A lone arginine sits at one end of an otherwise largely acidic and polar helical site on the target, a pectinesterase inhibitor domain-containing protein from grasses (Poaceae). The binder is a 63-residue minibinder. All structures and outcomes here come from computation, with nothing measured in the lab.

Target: MKLLQALCPLVFLLACSTSNASVLQDACKSFAAKHPETGYYAYCIKFFQADKGSGSADKRGLAAIAVKITGAAAKSTAQHIAALRASEKDTKRLAGLKDCSEVYSQAVDQTGVAAKGIASATPRGRADAVTALSAVEDAPGTCEQGFQDLGVPSPLASEDAEFRKEASIALSVTEAL

Starting binder: NIEDMLEELYEKKGMSMSLAAWYLRFFRRISDRDDDDDDDDDDDDSDDGRRKILEFIERLLEN

Predicted complex (target, then binder):
Amino acid sequence: MKLLQALCPLVFLLACSTSNASVLQDACKSFAAKHPETGYYAYCIKFFQADKGSGSADKRGLAAIAVKITGAAAKSTAQHIAALRASEKDTKRLAGLKDCSEVYSQAVDQTGVAAKGIASATPRGRADAVTALSAVEDAPGTCEQGFQDLGVPSPLASEDAEFRKEASIALSVTEAL
Amino acid sequence: NIEDMLEELYEKKGMSMSLAAWYLRFFRRISDRDDDDDDDDDDDDSDDGRRKILEFIERLLEN
Repeated sequence: MKLLQALCPLVFLLACSTSNASVLQDACKSFAAKHPETGYYAYCIKFFQADKGSGSADKRGLAAIAVKITGAAAKSTAQHIAALRASEKDTKRLAGLKDCSEVYSQAVDQTGVAAKGIASATPRGRADAVTALSAVEDAPGTCEQGFQDLGVPSPLASEDAEFRKEASIALSVTEAL
Repeated sequence: NIEDMLEELYEKKGMSMSLAAWYLRFFRRISDRDDDDDDDDDDDDSDDGRRKILEFIERLLEN
């Protein structure tokens, strides 16, 4: 095999292999390392598959994608809470749903703050995004604690657990910027 | 100040302990970050979350 032929493909492959497939894998490895539970790496990969740009994104692009996915999930959860409130008759469950509605409304707003901070590409913007996403990550636990304090079963336990993981991915990727 | 306003909401308007704690943690994060910037007496460009909390609290207290 010719030496020149091997050198030319290798040089082009190095230029092409700086595309960002390994950025996604490294981000999800870092996320999984912070969460010793099984399946967090696979969850993170699947989370990013919701946006096809993830495979070619750099770290900032991944952070923006994670915030977009998390923001959409916050909006969807807020809509579900509104539907539950509309049909709920129990005073205690309504009180818990009211608190969840408030904190997820704030989570929607704070994912917007995070997206702007990430897009700014500044140390201040990153700090703003981390602060906002920390509040977003707190939202599902706040919702669940409200039902626990009232002594009623949560109608949102599964959705809150999923949202916490999504917010945690967005926070983890943003912290690494 | 925001902490006094949140305590009033908890005591007088029945805000849940969980929600009040969420707002206090959020306010703490914002305050700690502004202190780290070492110019918090004339810096107002990082206060979008703080402004939203103040507006929310003000609306609740007016009722």

Each trial changes the reference, the best binder up to that point.

## Trial 1: positions 23 and 52

The binder takes Y23->E and K52->H. Y23, on helix 2, packs against and hydrogen-bonds to target E102, while K52 has no steady contact. According to the structural model, the pair greatly decreases binding. No reliable pose emerges. Replacing the ring with a carboxylate beside E102 is the likelier cause, though neither change is tested alone.

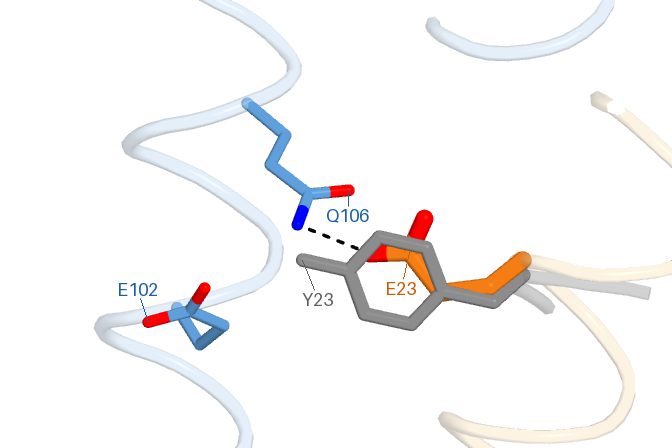
Y23->E near target E102 and Q106, with the old side chain gray, the new one orange and target residues blue. The close-ups each come from a single predicted structure, whose polar contacts are dashed; the description keeps to bonds found in a majority of the models.

## Trial 2: positions 29 and 45

The changes are R29->Q and D45->Y. Binder R29 rests on target S134 and salt-bridges to D138; loop residue D45 grazes target R124. As a result of the pair, predicted affinity is lost. Y45 reaches target K116, S120 and D128, but Q29 only skims the surface, and binder R25 loses its hydrogen bond to target T142. The missing salt bridge may outweigh the new packing.

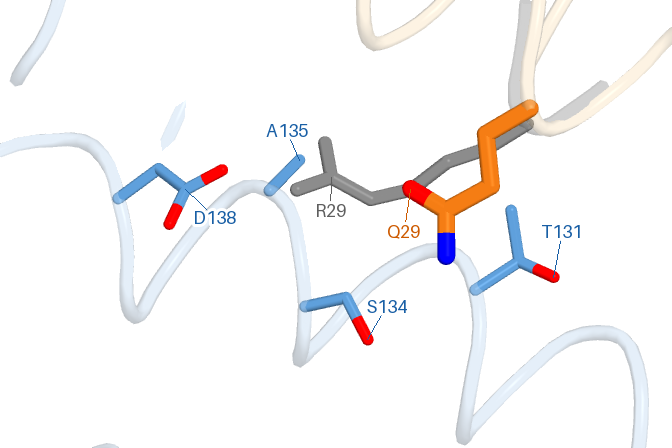
R29->Q near target T131, S134, A135 and D138.

## Trial 3: positions 18 and 33

Binder S18 hydrogen-bonds to the backbone of target T142 and packs on Q145. Binder R33 lies on target A127, pairing with D128 but close to the like charge of R124. As for S18->A with R33->E, the binder is predicted to bind about as well as before. A18 keeps only the packing. E33 pairs with R124 but sits near D128, so the reversal probably trades one attraction and repulsion for another.

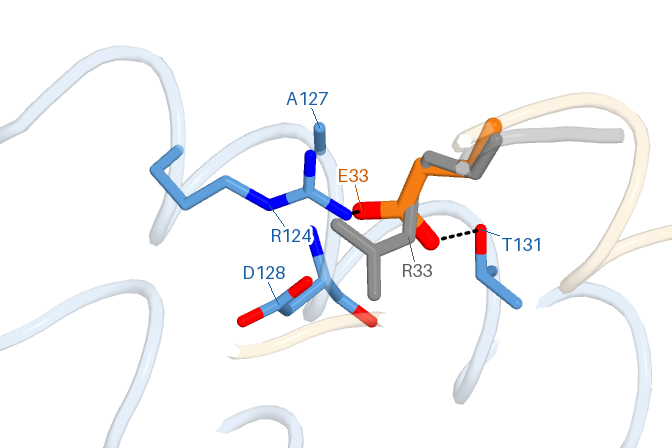
R33->E near target R124, A127, D128 and T131.

## Trial 4: positions 19 and 56

The binder takes L19->G and F56->L. L19 packs against target D99 and E102, and F56 brushes E102. The pair leaves the modelled hold on the target far looser, with no dependable pose. Glycine removes the packing side chain and tends to destabilize helices, which may explain this.

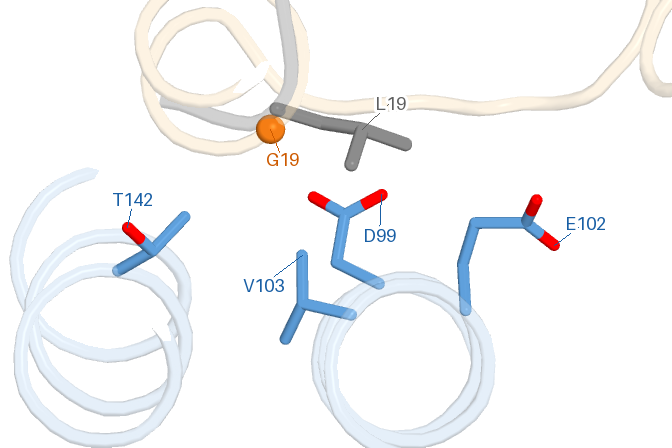
L19->G near target D99, E102, V103 and T142.

## Trial 5: positions 19 and 26

L19->Y replaces the same leucine, and F26->L replaces a ring lying on target Q110 and A135. In this variant, predicted recognition is much poorer than in the reference. The model finds no convincing pose. Tyrosine may be too bulky at 19, leucine too small at 26, or both.

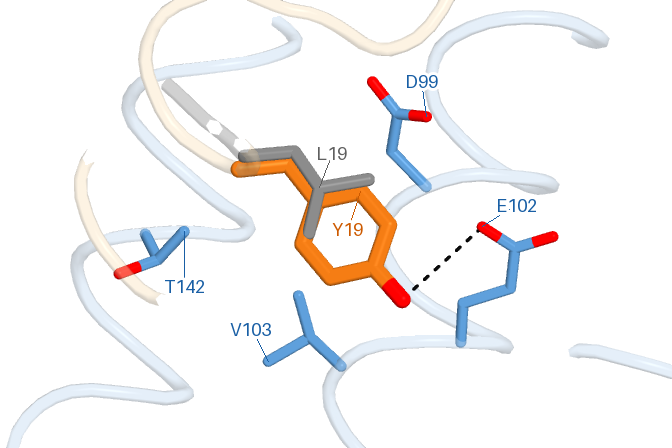
L19->Y near target D99, E102, V103 and T142.

## Trial 6: position 56

The only change is F56->K, on helix 3, where the ring makes glancing contact with target E102. Predicted affinity increases relative to the reference. K56 forms a salt bridge with E102, suggesting that a flexible cation suits this acidic edge better than a ring. The variant becomes the reference.

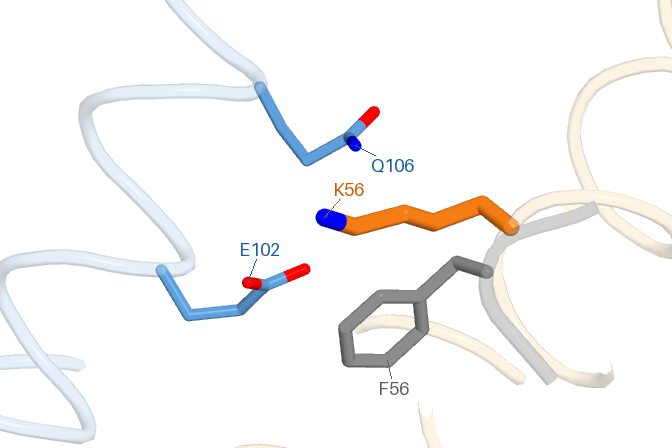
F56->K near target E102 and Q106.

## Trial 7: positions 33 and 50

R33->Q removes the charge between target R124 and D128, and R50->M alters a residue with no steady contact. According to the model, the pair decreases binding. Q33 hydrogen-bonds to target D128 and T131 in place of the salt bridge, M50 stays off the target, and binder L19 loses a contact with target V103. These shifts do not clearly explain the drop.

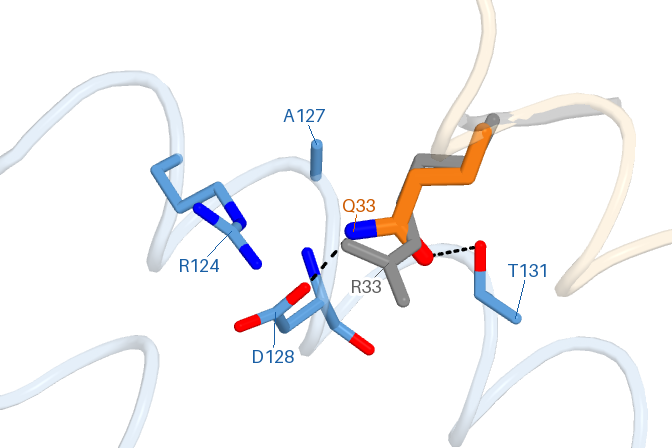
R33->Q near target R124, A127, D128 and T131.

## Trial 8: position 33

R33->A alone trims the arginine that lies on target A127 and pairs with D128. As a result, predicted affinity is neither gained nor lost. A33 hardly reaches target T131, so the arginine seems to contribute little overall, perhaps because repulsion from R124 offsets its salt bridge.

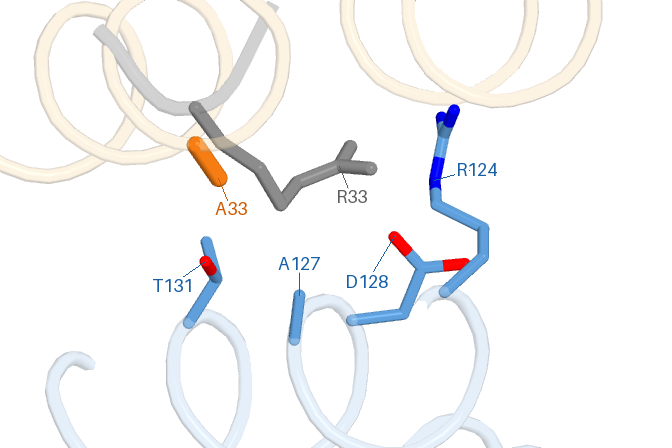
R33->A near target R124, A127, D128 and T131.

## Trial 9: positions 19 and 33

Binder L19 now packs on target D99, E102 and V103, and R33 still pairs with target D128. With L19->E and R33->Q, the binder ends up binding worse in the prediction. E19 sits among like charges, binder Y23 loses target E102, and binder S18 loses its bond to target T142. Repulsion is plausible, but Q33, again bonded to D128 and T131, also accompanies the drop in trial 7.

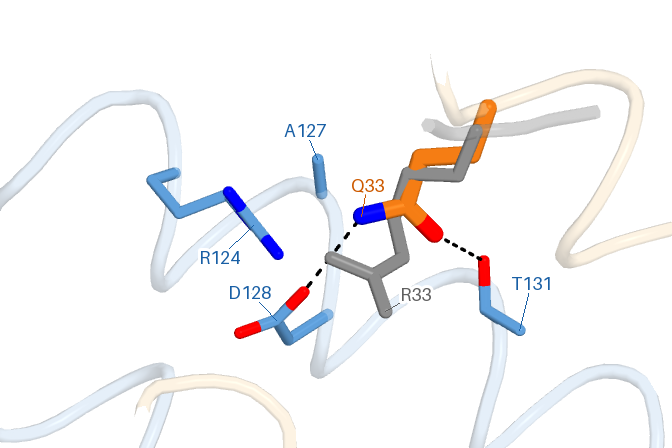
R33->Q, here combined with L19->E, near target R124, A127, D128 and T131.

## Trial 10: positions 18 and 19

S18->Q and L19->Y enlarge neighbors that touch target T142 and Q145, and target D99, E102 and V103, respectively. They leave the predicted hold far looser. As with the earlier Y19 variant, no trustworthy pose appears. Crowding at 19 is the suspect, although tyrosine is never tried alone.

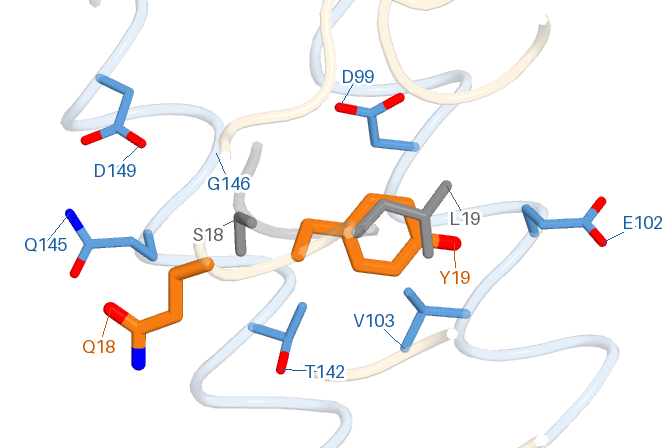
L19->Y and S18->Q near target D99, E102, V103, T142, Q145, G146 and D149.

## Trial 11: positions 19 and 45

L19->V shortens the side chain on target D99, E102 and V103, and D45->V removes a loop charge now close to target D128. In this variant, predicted recognition is improved, and both changes carry forward. V19 packs on D99, while V45 has no steady contact. Binder Y23 and R33 gain hydrogen bonds to target Q106 and T131 respectively, though binder F26 leaves target A135. A closer fit or relieved repulsion could be responsible.

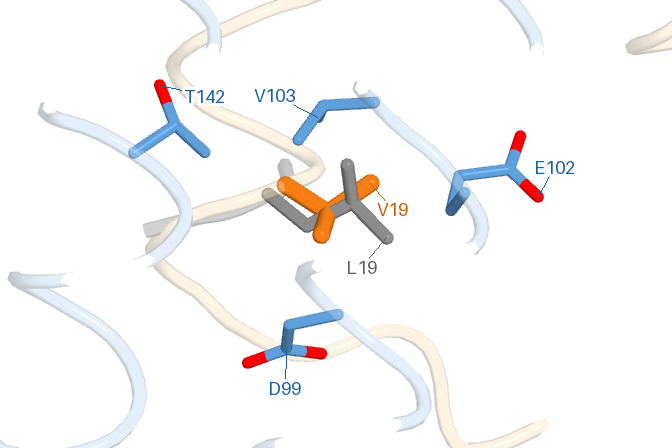
L19->V near target D99, E102, V103 and T142.

## Trial 12: positions 30 and 33

The changes are I30->F and R33->L. Binder I30 just reaches target T131, while R33 contacts target A127, D128 and T131, near R124. Predicted affinity rises, making this the reference. F30 spreads over target Q110, D128, T131 and A132, and L33 packs on A127 and D128 without charge conflict. Binder W22 adds target A139, and binder S18 switches its hydrogen bond from target T142 to D149. Broader packing probably helps, though the two changes share the credit.

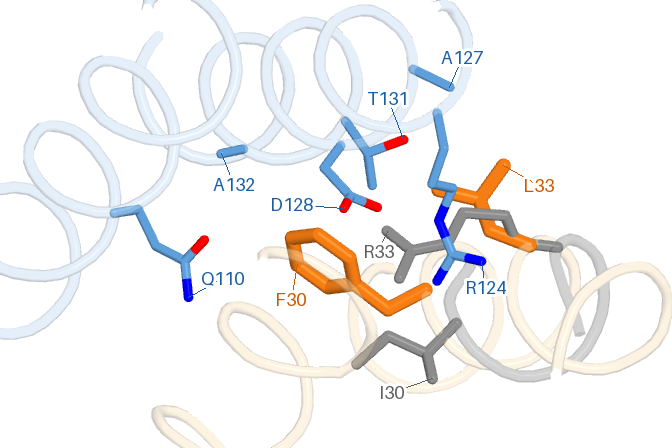
I30->F and R33->L near target Q110, R124, A127, D128, T131 and A132, with the old binder laid onto the new pose.

## Trial 13: positions 30 and 39

F30->N replaces the ring covering target Q110, D128, T131 and A132, and D39->P alters a loop residue with no steady contact. According to the model, the pair decreases binding. N30 only grazes T131, and P39 stays away. Binder R29 regains its salt bridge to target D138, apparently without making up for the ring's packing.

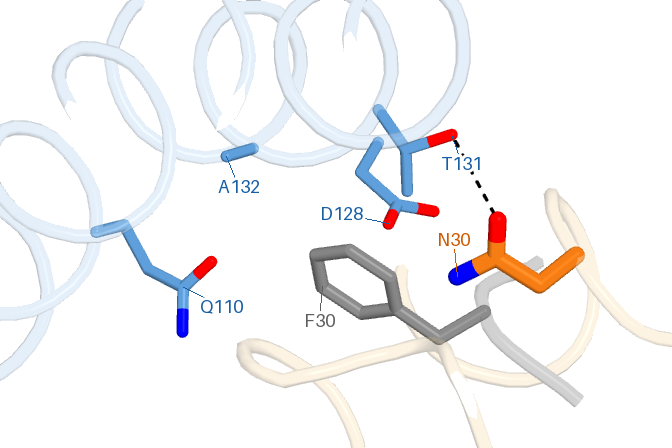
F30->N near target Q110, D128, T131 and A132.

## Trial 14: positions 37 and 62

The binder takes D37->V, in the loop brushing target R124, and E62->A, which is away from the interface. Predicted affinity is essentially unchanged, and the reference stays. The new residues touch the target as little as the old ones, which probably explains the indifference.

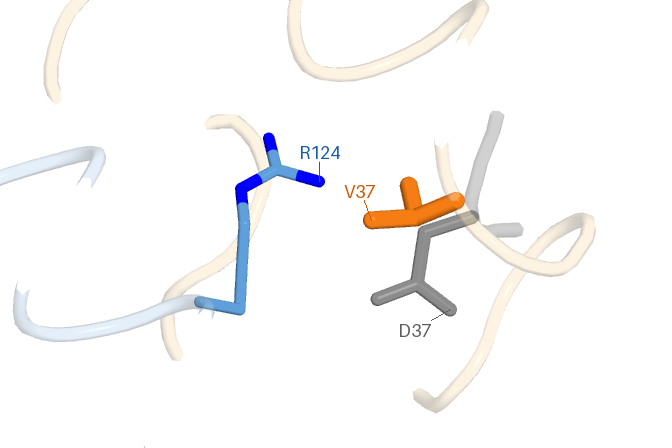
D37->V near target R124.

## Trial 15: positions 18 and 22

Binder S18 packs on target Q145 and bonds to D149. Binder W22 nestles among target V103, Q106, A135, D138, A139 and T142, hydrogen-bonding to the A135 backbone. As for S18->A with W22->F, the binder is expected to bind far worse. Both keep their packing partners but lose their hydrogen bonds, and binder F26 slips off target S134 and D138. Since A18 is tolerated in trial 3, the tryptophan is the likelier loss.

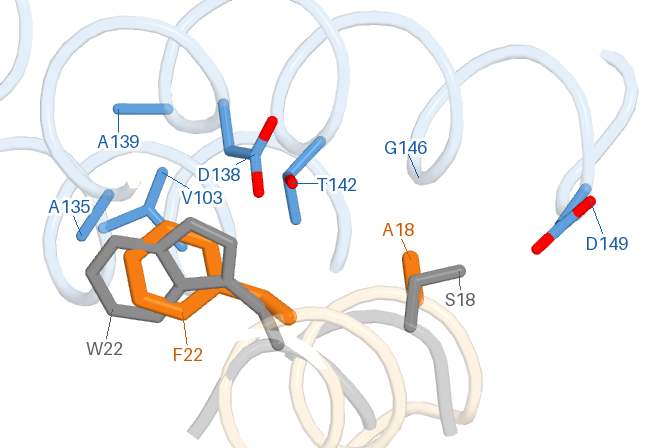
W22->F and S18->A near target V103, A135, D138, A139, T142, G146 and D149.

## Trial 16: positions 22 and 49

W22->F, at the same pocket, is paired with G49->Q, where the glycine backbone hydrogen-bonds to target Q110. The pair leaves the modelled hold far looser. Q49 still bonds to Q110, but F22 loses target A135 altogether, and binder F26 again leaves target S134 and D138. Both F22 variants point to the indole, whose size and NH donor phenylalanine cannot match.

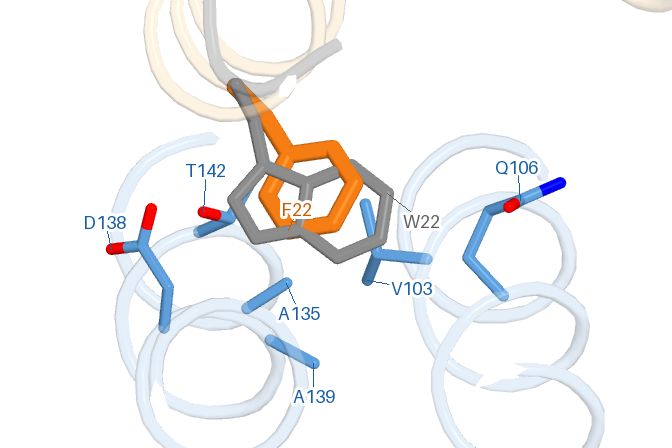
W22->F near target V103, Q106, A135, D138, A139 and T142.

## What the target wants

The best design comes from trial 12 and carries L19->V, I30->F, R33->L, D45->V and F56->K. Its predicted binding is far better than the start's, with a confidently modelled interface.

Final binder: NIEDMLEELYEKKGMSMSVAAWYLRFFRRFSDLDDDDDDDDDDDVSDDGRRKILEKIERLLEN

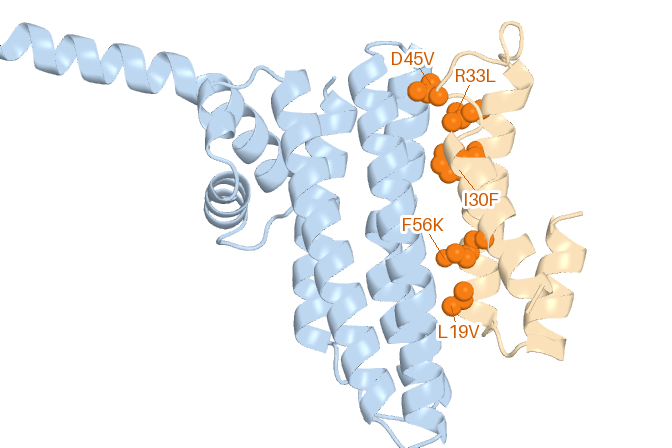
The final complex, with the target pale blue, the binder pale orange and side chains that differ from the start as orange spheres.

The predictions favor an aromatic face on binder helix 2. Tryptophan at 22 packs between target V103 and T142 and bonds to the A135 backbone. Y23 meets target E102 and Q106, F26 covers target S134, A135 and D138, and F30 lies over target T131 and A132. A compact aliphatic residue suits binder position 19, while 33 accepts leucine and needs no charge.

Around this core, binder S16, S18 and R25 engage target D99, D149 and D138 respectively, and binder D34 pairs with target R124. Lysine is favored over phenylalanine at binder position 56, although its salt bridge is not among the final model's contacts.

The predictions argue against acids facing target D99 and E102, glycine or tyrosine at binder position 19, glutamine at 29 or 33, and shrinking the binder's aromatic residues. Each of these cautions rests on paired changes.